Designing a minibinder against Bacillus subtilis YnaB

A phenylalanine on a loop, with aspartates for neighbors, is the landmark of this site on YnaB, an uncharacterized protein from Bacillus subtilis. Every structure and effect described here is a prediction, and none rests on a binding measurement.

The target sequence: MEDATFHFKDPASPQEISDIEQKLGVTFPNDYKEFLLQHNGMEMFDGIEILSLEGIIEYNEVQDFPEGYVLIGYHFDGRYVIDTNKSKNGLGYMLYLDSIDDIEDAINLDSNFEIWFDMLVSLNGTKYWEVNPNLQEYYKLVSE

The starting binder, 94 residues long: SPEEDKEKIEYLIDSSEKTIEKMREGDKPRTKRMGLNLMHALGYLAGEGIMPKAVEILGEALNLIIESYDSDEERVEEIIEEVQELLEEARALL

Backbone model:
Amino acid sequence: MEDATFHFKDPASPQEISDIEQKLGVTFPNDYKEFLLQHNGMEMFDGIEILSLEGIIEYNEVQDFPEGYVLIGYHFDGRYVIDTNKSKNGLGYMLYLDSIDDIEDAINLDSNFEIWFDMLVSLNGTKYWEVNPNLQEYYKLVSE
Amino acid sequence: SPEEDKEKIEYLIDSSEKTIEKMREGDKPRTKRMGLNLMHALGYLAGEGIMPKAVEILGEALNLIIESYDSDEERVEEIIEEVQELLEEARALL
């Protein structure tokens, strides 16, 4: 029986993750891969989704992002994106985009996946970067 | 809450109007992408049974926006007018 707040999916295999990395021409961050090894996607709260690997292939085909950017989730019509160029340089790599934004309009969350996920869960799905800039700054500091 | 439901519907209406702006610029890939992202959000509202009349009208509007990707300039102009009328109808339900 699924929890109305959270719906966790079955694990991805290392091979499935590697295959998608090859297809997209990217290297996923380690903390995001660790999540996928436990859950190949999930749904939580009201309209928040972390995409499965299958969903990543499907939804990224229409985004027309520059190389290295990968849509990995939705927040209603908004999008969560990994900037793999930042992650391979050890920088906070999570981005938020509204449905109409281009990548240059992205809000840089300056967080890795693990910190972003923990923040979102702890605040009941609140877009914390919109309601408390001091909280975003605090979490940037702790993610470094 | 019914107020939060209306806010979500109003947000989708406003976002669809912004997509019309991109349609007029002739940016077809972006228009289709925006339409599909908004349709993803609308599907959530439909599954929750939120404001079904408004959701039906918005679904029609977003399907037209997505159709515009494969449409010539004359049809795109017709789509814009039809979508604007649908968005006015949806807004009237708020």

At the start, binder residues Y11 and L12 on helix 1 and A41, Y44 and L45 on helix 2 gather around target F76. Helix 2 also meets target Y59, V62, Y74 and I100, among acidic residues such as E49, D77 and D102. Each candidate is built on and compared with the best design so far, called the reference. Substitutions are always in the binder.

What does K8->L do on helix 1? It is computed to be about neutral, so the starting design remains the reference. The lysine only grazes target F76, whereas leucine rests against the ring. Binder E4 and D5 also end up near the like-charged target E144, which may offset the added packing.

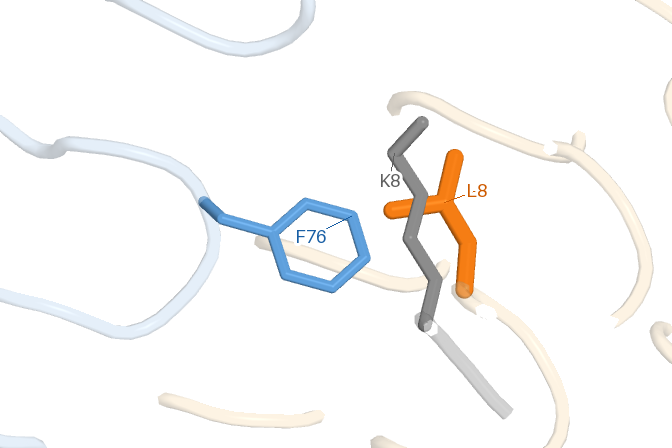
K8->L beside target F76, with the old side chain in gray, the new one in orange and the target in blue. The close-ups each come from a single predicted structure, whose polar contacts are dashed; only those that persist from model to model count as bonds in the text.

How does K18->F fare, farther along the same helix? The substitution is computed to be unfavorable and is dropped. Phenylalanine lies against target I100, which the lysine scarcely reaches, and binder K8 gains a salt bridge to target D46. These apparent gains do not explain the result.

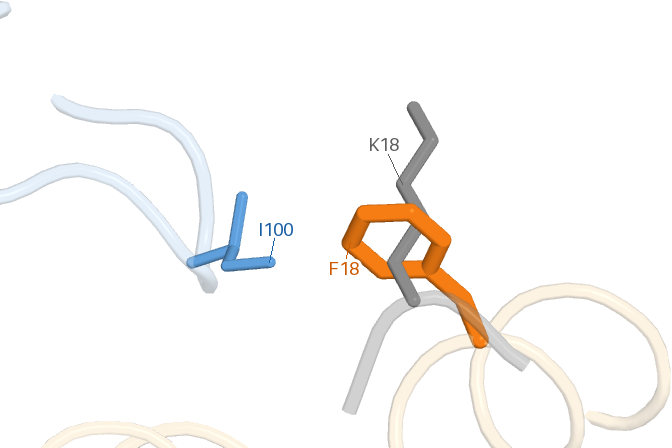
K18->F next to target I100.

What happens with N37->T on helix 2? This candidate is computed to be unfavorable, and N37 stays. The asparagine hydrogen bonds to target Y74 and the backbone of target S99, while the threonine variant has no reliably predicted placement. A shorter, branched side chain probably cannot span those partners.

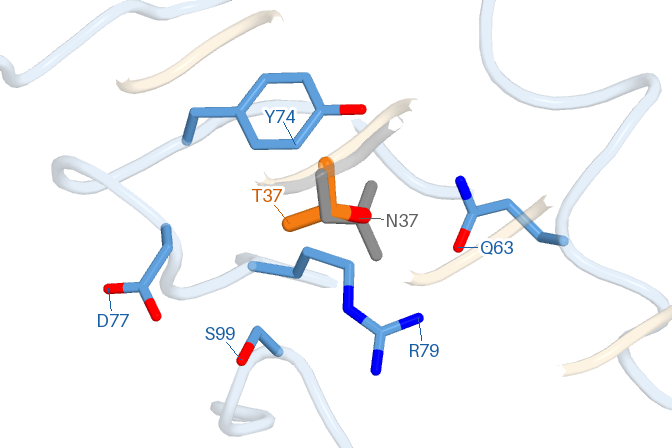
N37->T among target Q63, Y74, D77, R79 and S99.

What comes of R33->Y, one turn away? It is computed to be favorable, and the candidate becomes the reference. Arginine forms a salt bridge with target D102 but also sits near the positive target R79. Tyrosine instead lies against target Q63, R79 and I100 and hydrogen bonds to the backbone of I100 and D101. Trading charge repulsion for ring packing plausibly outweighs the lost salt bridge.

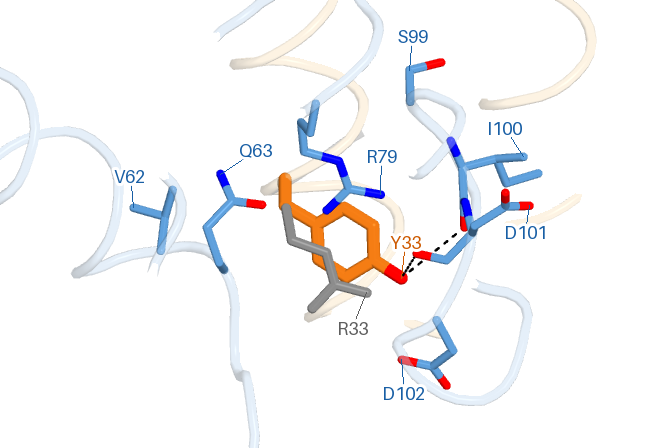
R33->Y with nearby target residues, including Q63, R79, I100 and D102.

How do K8->F, Y11->W and L36->I work together? The set is computed to be unfavorable and is not kept. Binder F8 maintains contact with target F76, and binder I36 reaches target Y59 as well as V62. Tryptophan, however, gives up the tyrosine's hydrogen bond to target D77 and its contact with F76, which binder L12 also leaves. The loosening around F76 may matter, though no single substitution can be blamed.

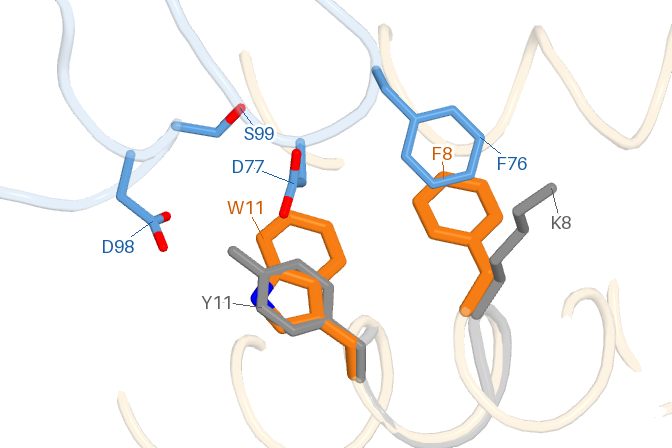
Y11->W and K8->F near target F76, D77, D98 and S99, with the old binder laid onto the new pose.

What is the effect of T31->A on helix 2? Alanine is computed to be favorable here and joins Y33 in the reference. Neither side chain touches the target consistently. Nearby, binder N37 exchanges packing against target S99 for D77, but the contacts offer no clear cause. Alanine's greater preference for helices is one possibility.

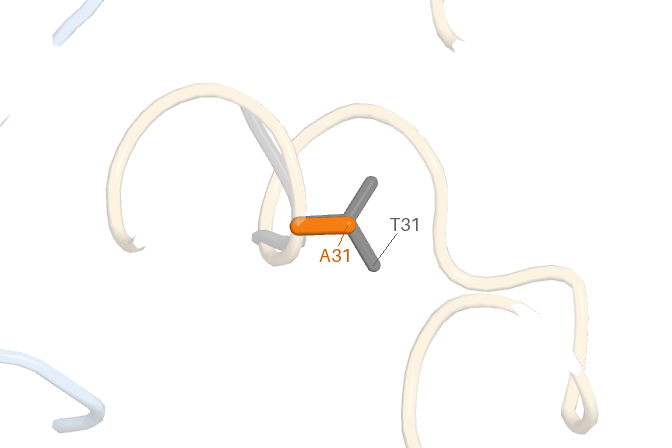
T31->A, with no target residue close enough to be drawn.

What follows from combining D14->R, M34->Q and A41->P? Together they are computed to be slightly favorable, and all three are carried forward. Position 14 makes no lasting target contact either way. Glutamine preserves methionine's packing against target I100 and adds a hydrogen bond to its backbone, while proline keeps alanine's contact with target F76 but not D77. The binder also shifts: Y11 now hydrogen bonds to target D98 and the backbone of D77, and Y33 leaves target R79. The small gain cannot be assigned to any one change.

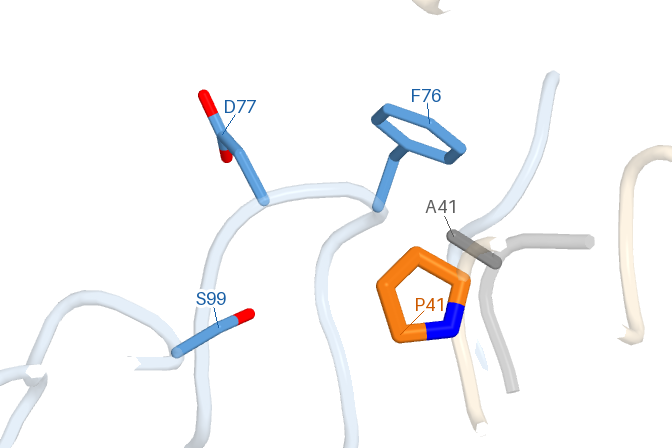
A41->P beside target F76, D77 and S99.

Where do Q34->L, N37->I and Y44->K lead? The result is computed to be strongly unfavorable, leaving the reference unchanged. Leucine still touches target I100 but cannot bond to its backbone through the side chain, and isoleucine loses the hydrogen bond that N37 now makes to target Q63. Lysine forms salt bridges with target E43 and E49 in place of tyrosine's contacts with D46, G47 and F76. The new charge pairs apparently cannot cover the combined losses.

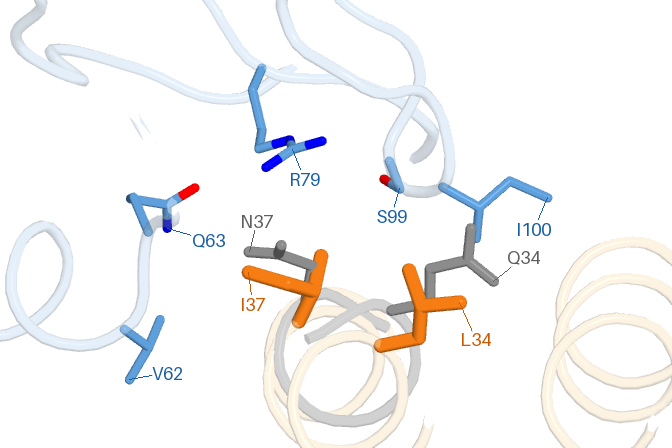
N37->I and Q34->L with target V62, Q63, R79, S99 and I100.

What about Q34->F alone? It is computed to be strongly unfavorable, so Q34 is retained. The ring contacts target I100 without glutamine's backbone hydrogen bond. Elsewhere, binder Y11 loses target F76 and binder Y44 loses its bond to the backbone of target G47. A slender side chain, like glutamine or the earlier methionine, may fit here better than a bulky ring.

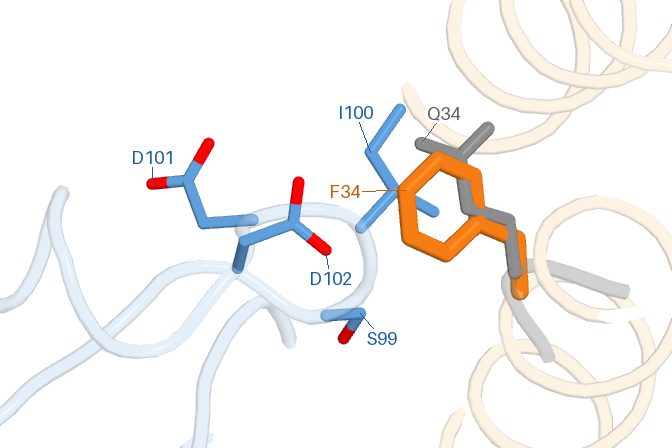
Q34->F alongside target S99, I100, D101 and D102.

How does the design respond to R30->Y? This change is computed to be strongly unfavorable and is set aside. Arginine forms salt bridges with target D64 and D102, and with tyrosine the binder's position becomes uncertain. A neutral ring is probably a poor replacement for a positive charge between these acidic loops.

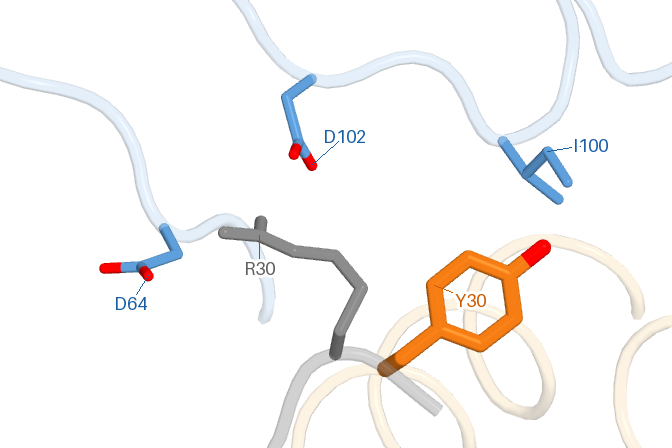
R30->Y near target D64, I100 and D102.

What do Y11->E, Y33->F and Y44->E do as a group? The trio is computed to be strongly unfavorable, and none is adopted. Phenylalanine preserves the contacts that Y33 now makes with target V62, Q63 and D64. Both glutamates, though, give up tyrosine's hydrogen bonds and its packing against target F76. Binder E11 lies near target D77 and D98, and binder E44 near target E49. Repulsion and lost packing are likely causes, although neither substitution is tested alone.

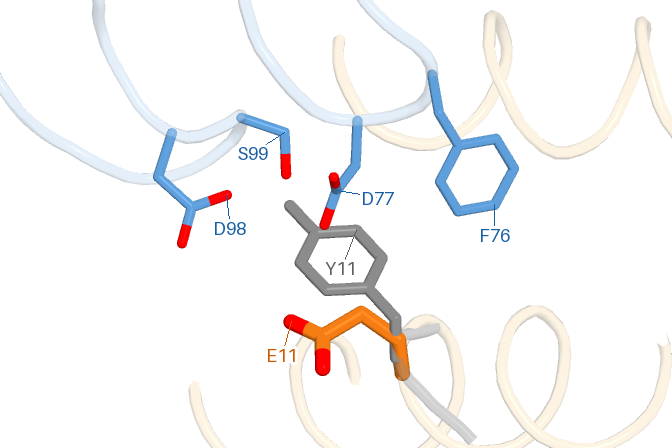
Y11->E with target F76, D77, D98 and S99.

What difference does the extra methylene of N37->Q make? The longer amide is computed to be unfavorable, and asparagine stays. Glutamine retains the contacts with target Q63 and R79 and adds a hydrogen bond to the backbone of V62. Meanwhile, binder Y33 and L36 lose target V62, and binder S15 loses target I100. Together with the threonine result, this suggests that asparagine's length suits the space.

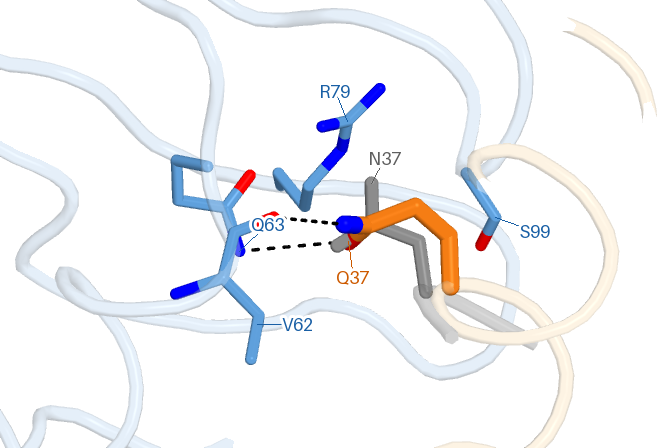
N37->Q among target V62, Q63, R79 and S99.

How does L38->Y turn out? Tyrosine here is computed to be strongly unfavorable and is discarded. Leucine sits against target I100 in the reference, whereas the candidate yields no dependable arrangement of the complex. The larger, more polar side chain may not fit the space.

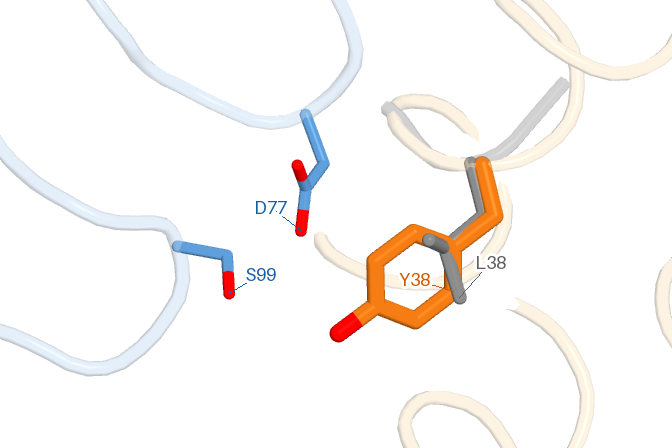
L38->Y near target D77 and S99, with the old binder laid onto the new pose.

What if K8->L, Q34->F and H40->I are made at once? The combination is computed to be strongly unfavorable, and the reference stands. Before the change, binder K8 pairs with target D46, binder Q34 bonds to the backbone of target I100, and binder H40 bonds to target E49 while resting against Y59 and Y74. Afterward, the binder cannot be placed with confidence. Since Q34->F is already costly alone, this says little about H40 itself.

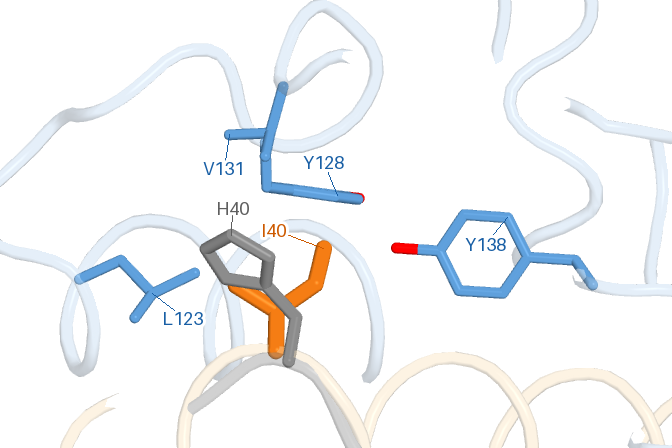
H40->I with target L123, Y128, V131 and Y138, the old binder laid onto the new pose.

Does R30->K change the picture? It is computed to be roughly neutral, and the reference keeps arginine. Lysine makes the same salt bridges with target D64 and D102, although binder Y11 loses contact with target F76. Set beside the tyrosine result, this points to positive charge as the main need at position 30.

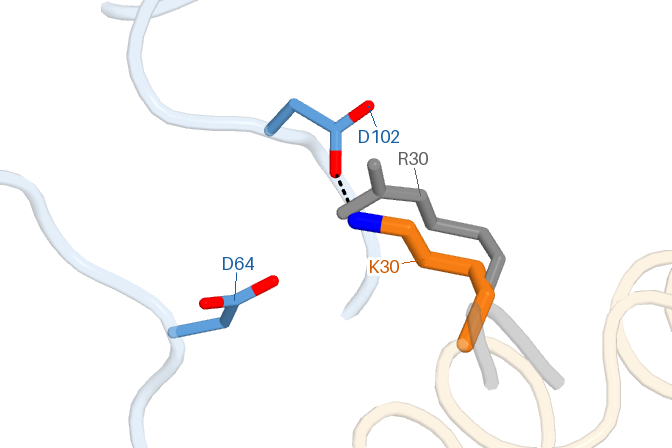
R30->K with target D64 and D102.

What does K8->V bring? Valine is computed to be strongly unfavorable, so lysine remains. In this reference K8 both touches target F76 and forms a salt bridge with D46, while the valine variant has no trustworthy placement. Charge may be only part of the reason, since leucine is tolerated in the starting design, where that bridge is absent. Valine's short reach and weak helix preference could contribute.

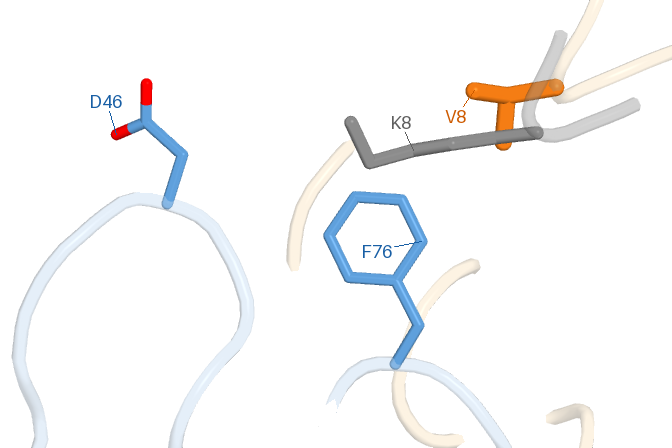
K8->V beside target D46 and F76.

How does Y44->S compare with the reference? It is computed to be unfavorable and is not carried forward. Tyrosine lies against target G47 and F76 and hydrogen bonds to D46 and the G47 backbone. Serine makes no persistent contact, suggesting that a hydroxyl is of little use here without the ring that carries it to the target.

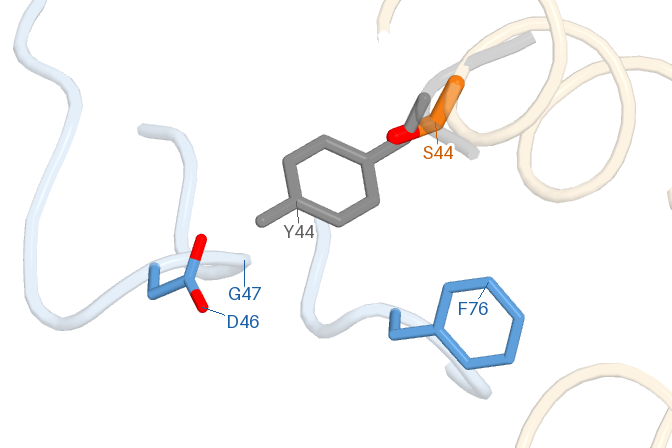
Y44->S near target D46, G47 and F76.

What results from S16->G, Y33->R and K53->E? This candidate is computed to be unfavorable, and the reference holds. Positions 16 and 53, on helices 1 and 3, have no stable target contact before or after. The restored arginine forms salt bridges with target D64 and D102 but loses tyrosine's packing against V62 and Q63. That agrees with the earlier preference for tyrosine, though glycine may also weaken helix 1.

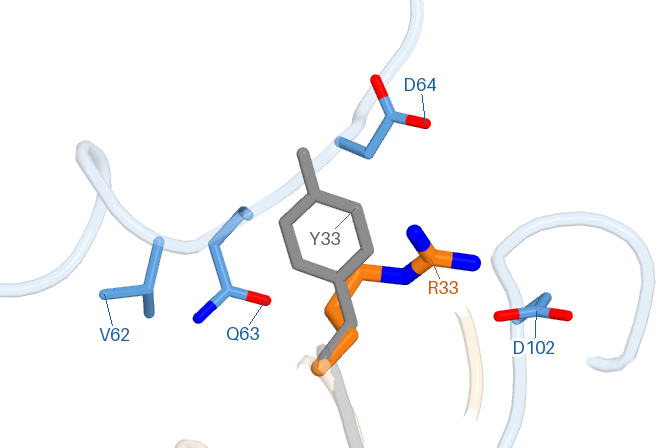
Y33->R with target V62, Q63, D64 and D102.

What does L45->Y do on helix 2? The substitution is computed to be unfavorable, and leucine is kept. Leucine sits against target F76, whereas tyrosine only brushes F76 and D77. Binder Y11 also loses its contact with F76 and its bond to the D77 backbone, so the added bulk may disturb the neighboring fit.

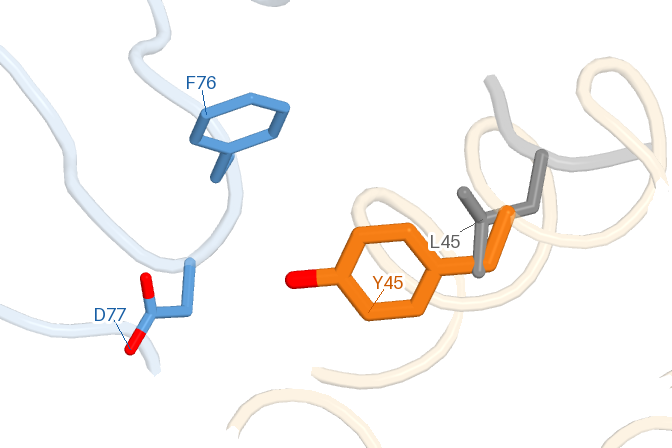
L45->Y beside target F76 and D77.

Which design comes out best overall? It is the one carrying D14->R, T31->A, R33->Y, M34->Q and A41->P. It is computed to be far more favorable than the start, and its interface is predicted with confidence.

Its sequence: SPEEDKEKIEYLIRSSEKTIEKMREGDKPRAKYQGLNLMHPLGYLAGEGIMPKAVEILGEALNLIIESYDSDEERVEEIIEEVQELLEEARALL

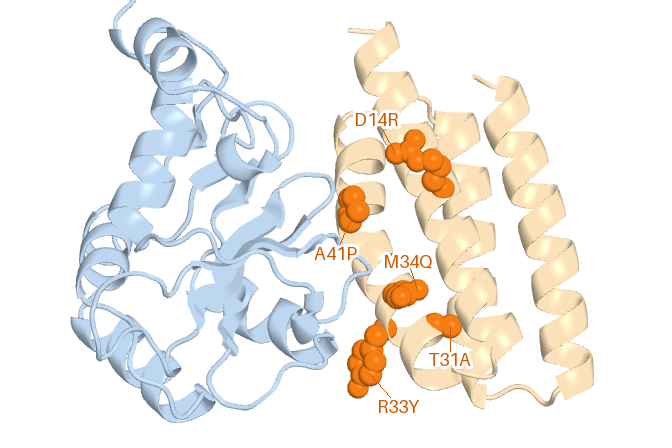
The whole final complex, with the target in pale blue, the binder in pale orange and side chains that differ from the start as orange spheres.

What, then, does YnaB want from a binder? Around target F76, the predictions favor close packing from binder K8, Y11, L12, P41, Y44 and L45. The tyrosines also hydrogen bond to the surrounding acidic loops, and the lysine pairs with target D46. Along helix 2, they favor arginine or lysine at 30 for target D64 and D102, tyrosine over arginine at 33, and asparagine at 37. Beside target I100, they favor leucine at 38 and a slender residue at 34, where glutamine can bond to the target backbone. Alanine is preferred to threonine at 31. Binder H40 meets target E49, Y59 and Y74, though its separate contribution is untested.

The predictions argue against aromatic rings at binder positions 18, 30, 34, 38 and 45, valine at 8 and serine at 44. With less certainty, they also argue against glutamates at 11 and 44, facing this acidic surface. An added hydrogen bond or salt bridge is no guarantee of better predicted binding, especially when existing packing is lost along the way.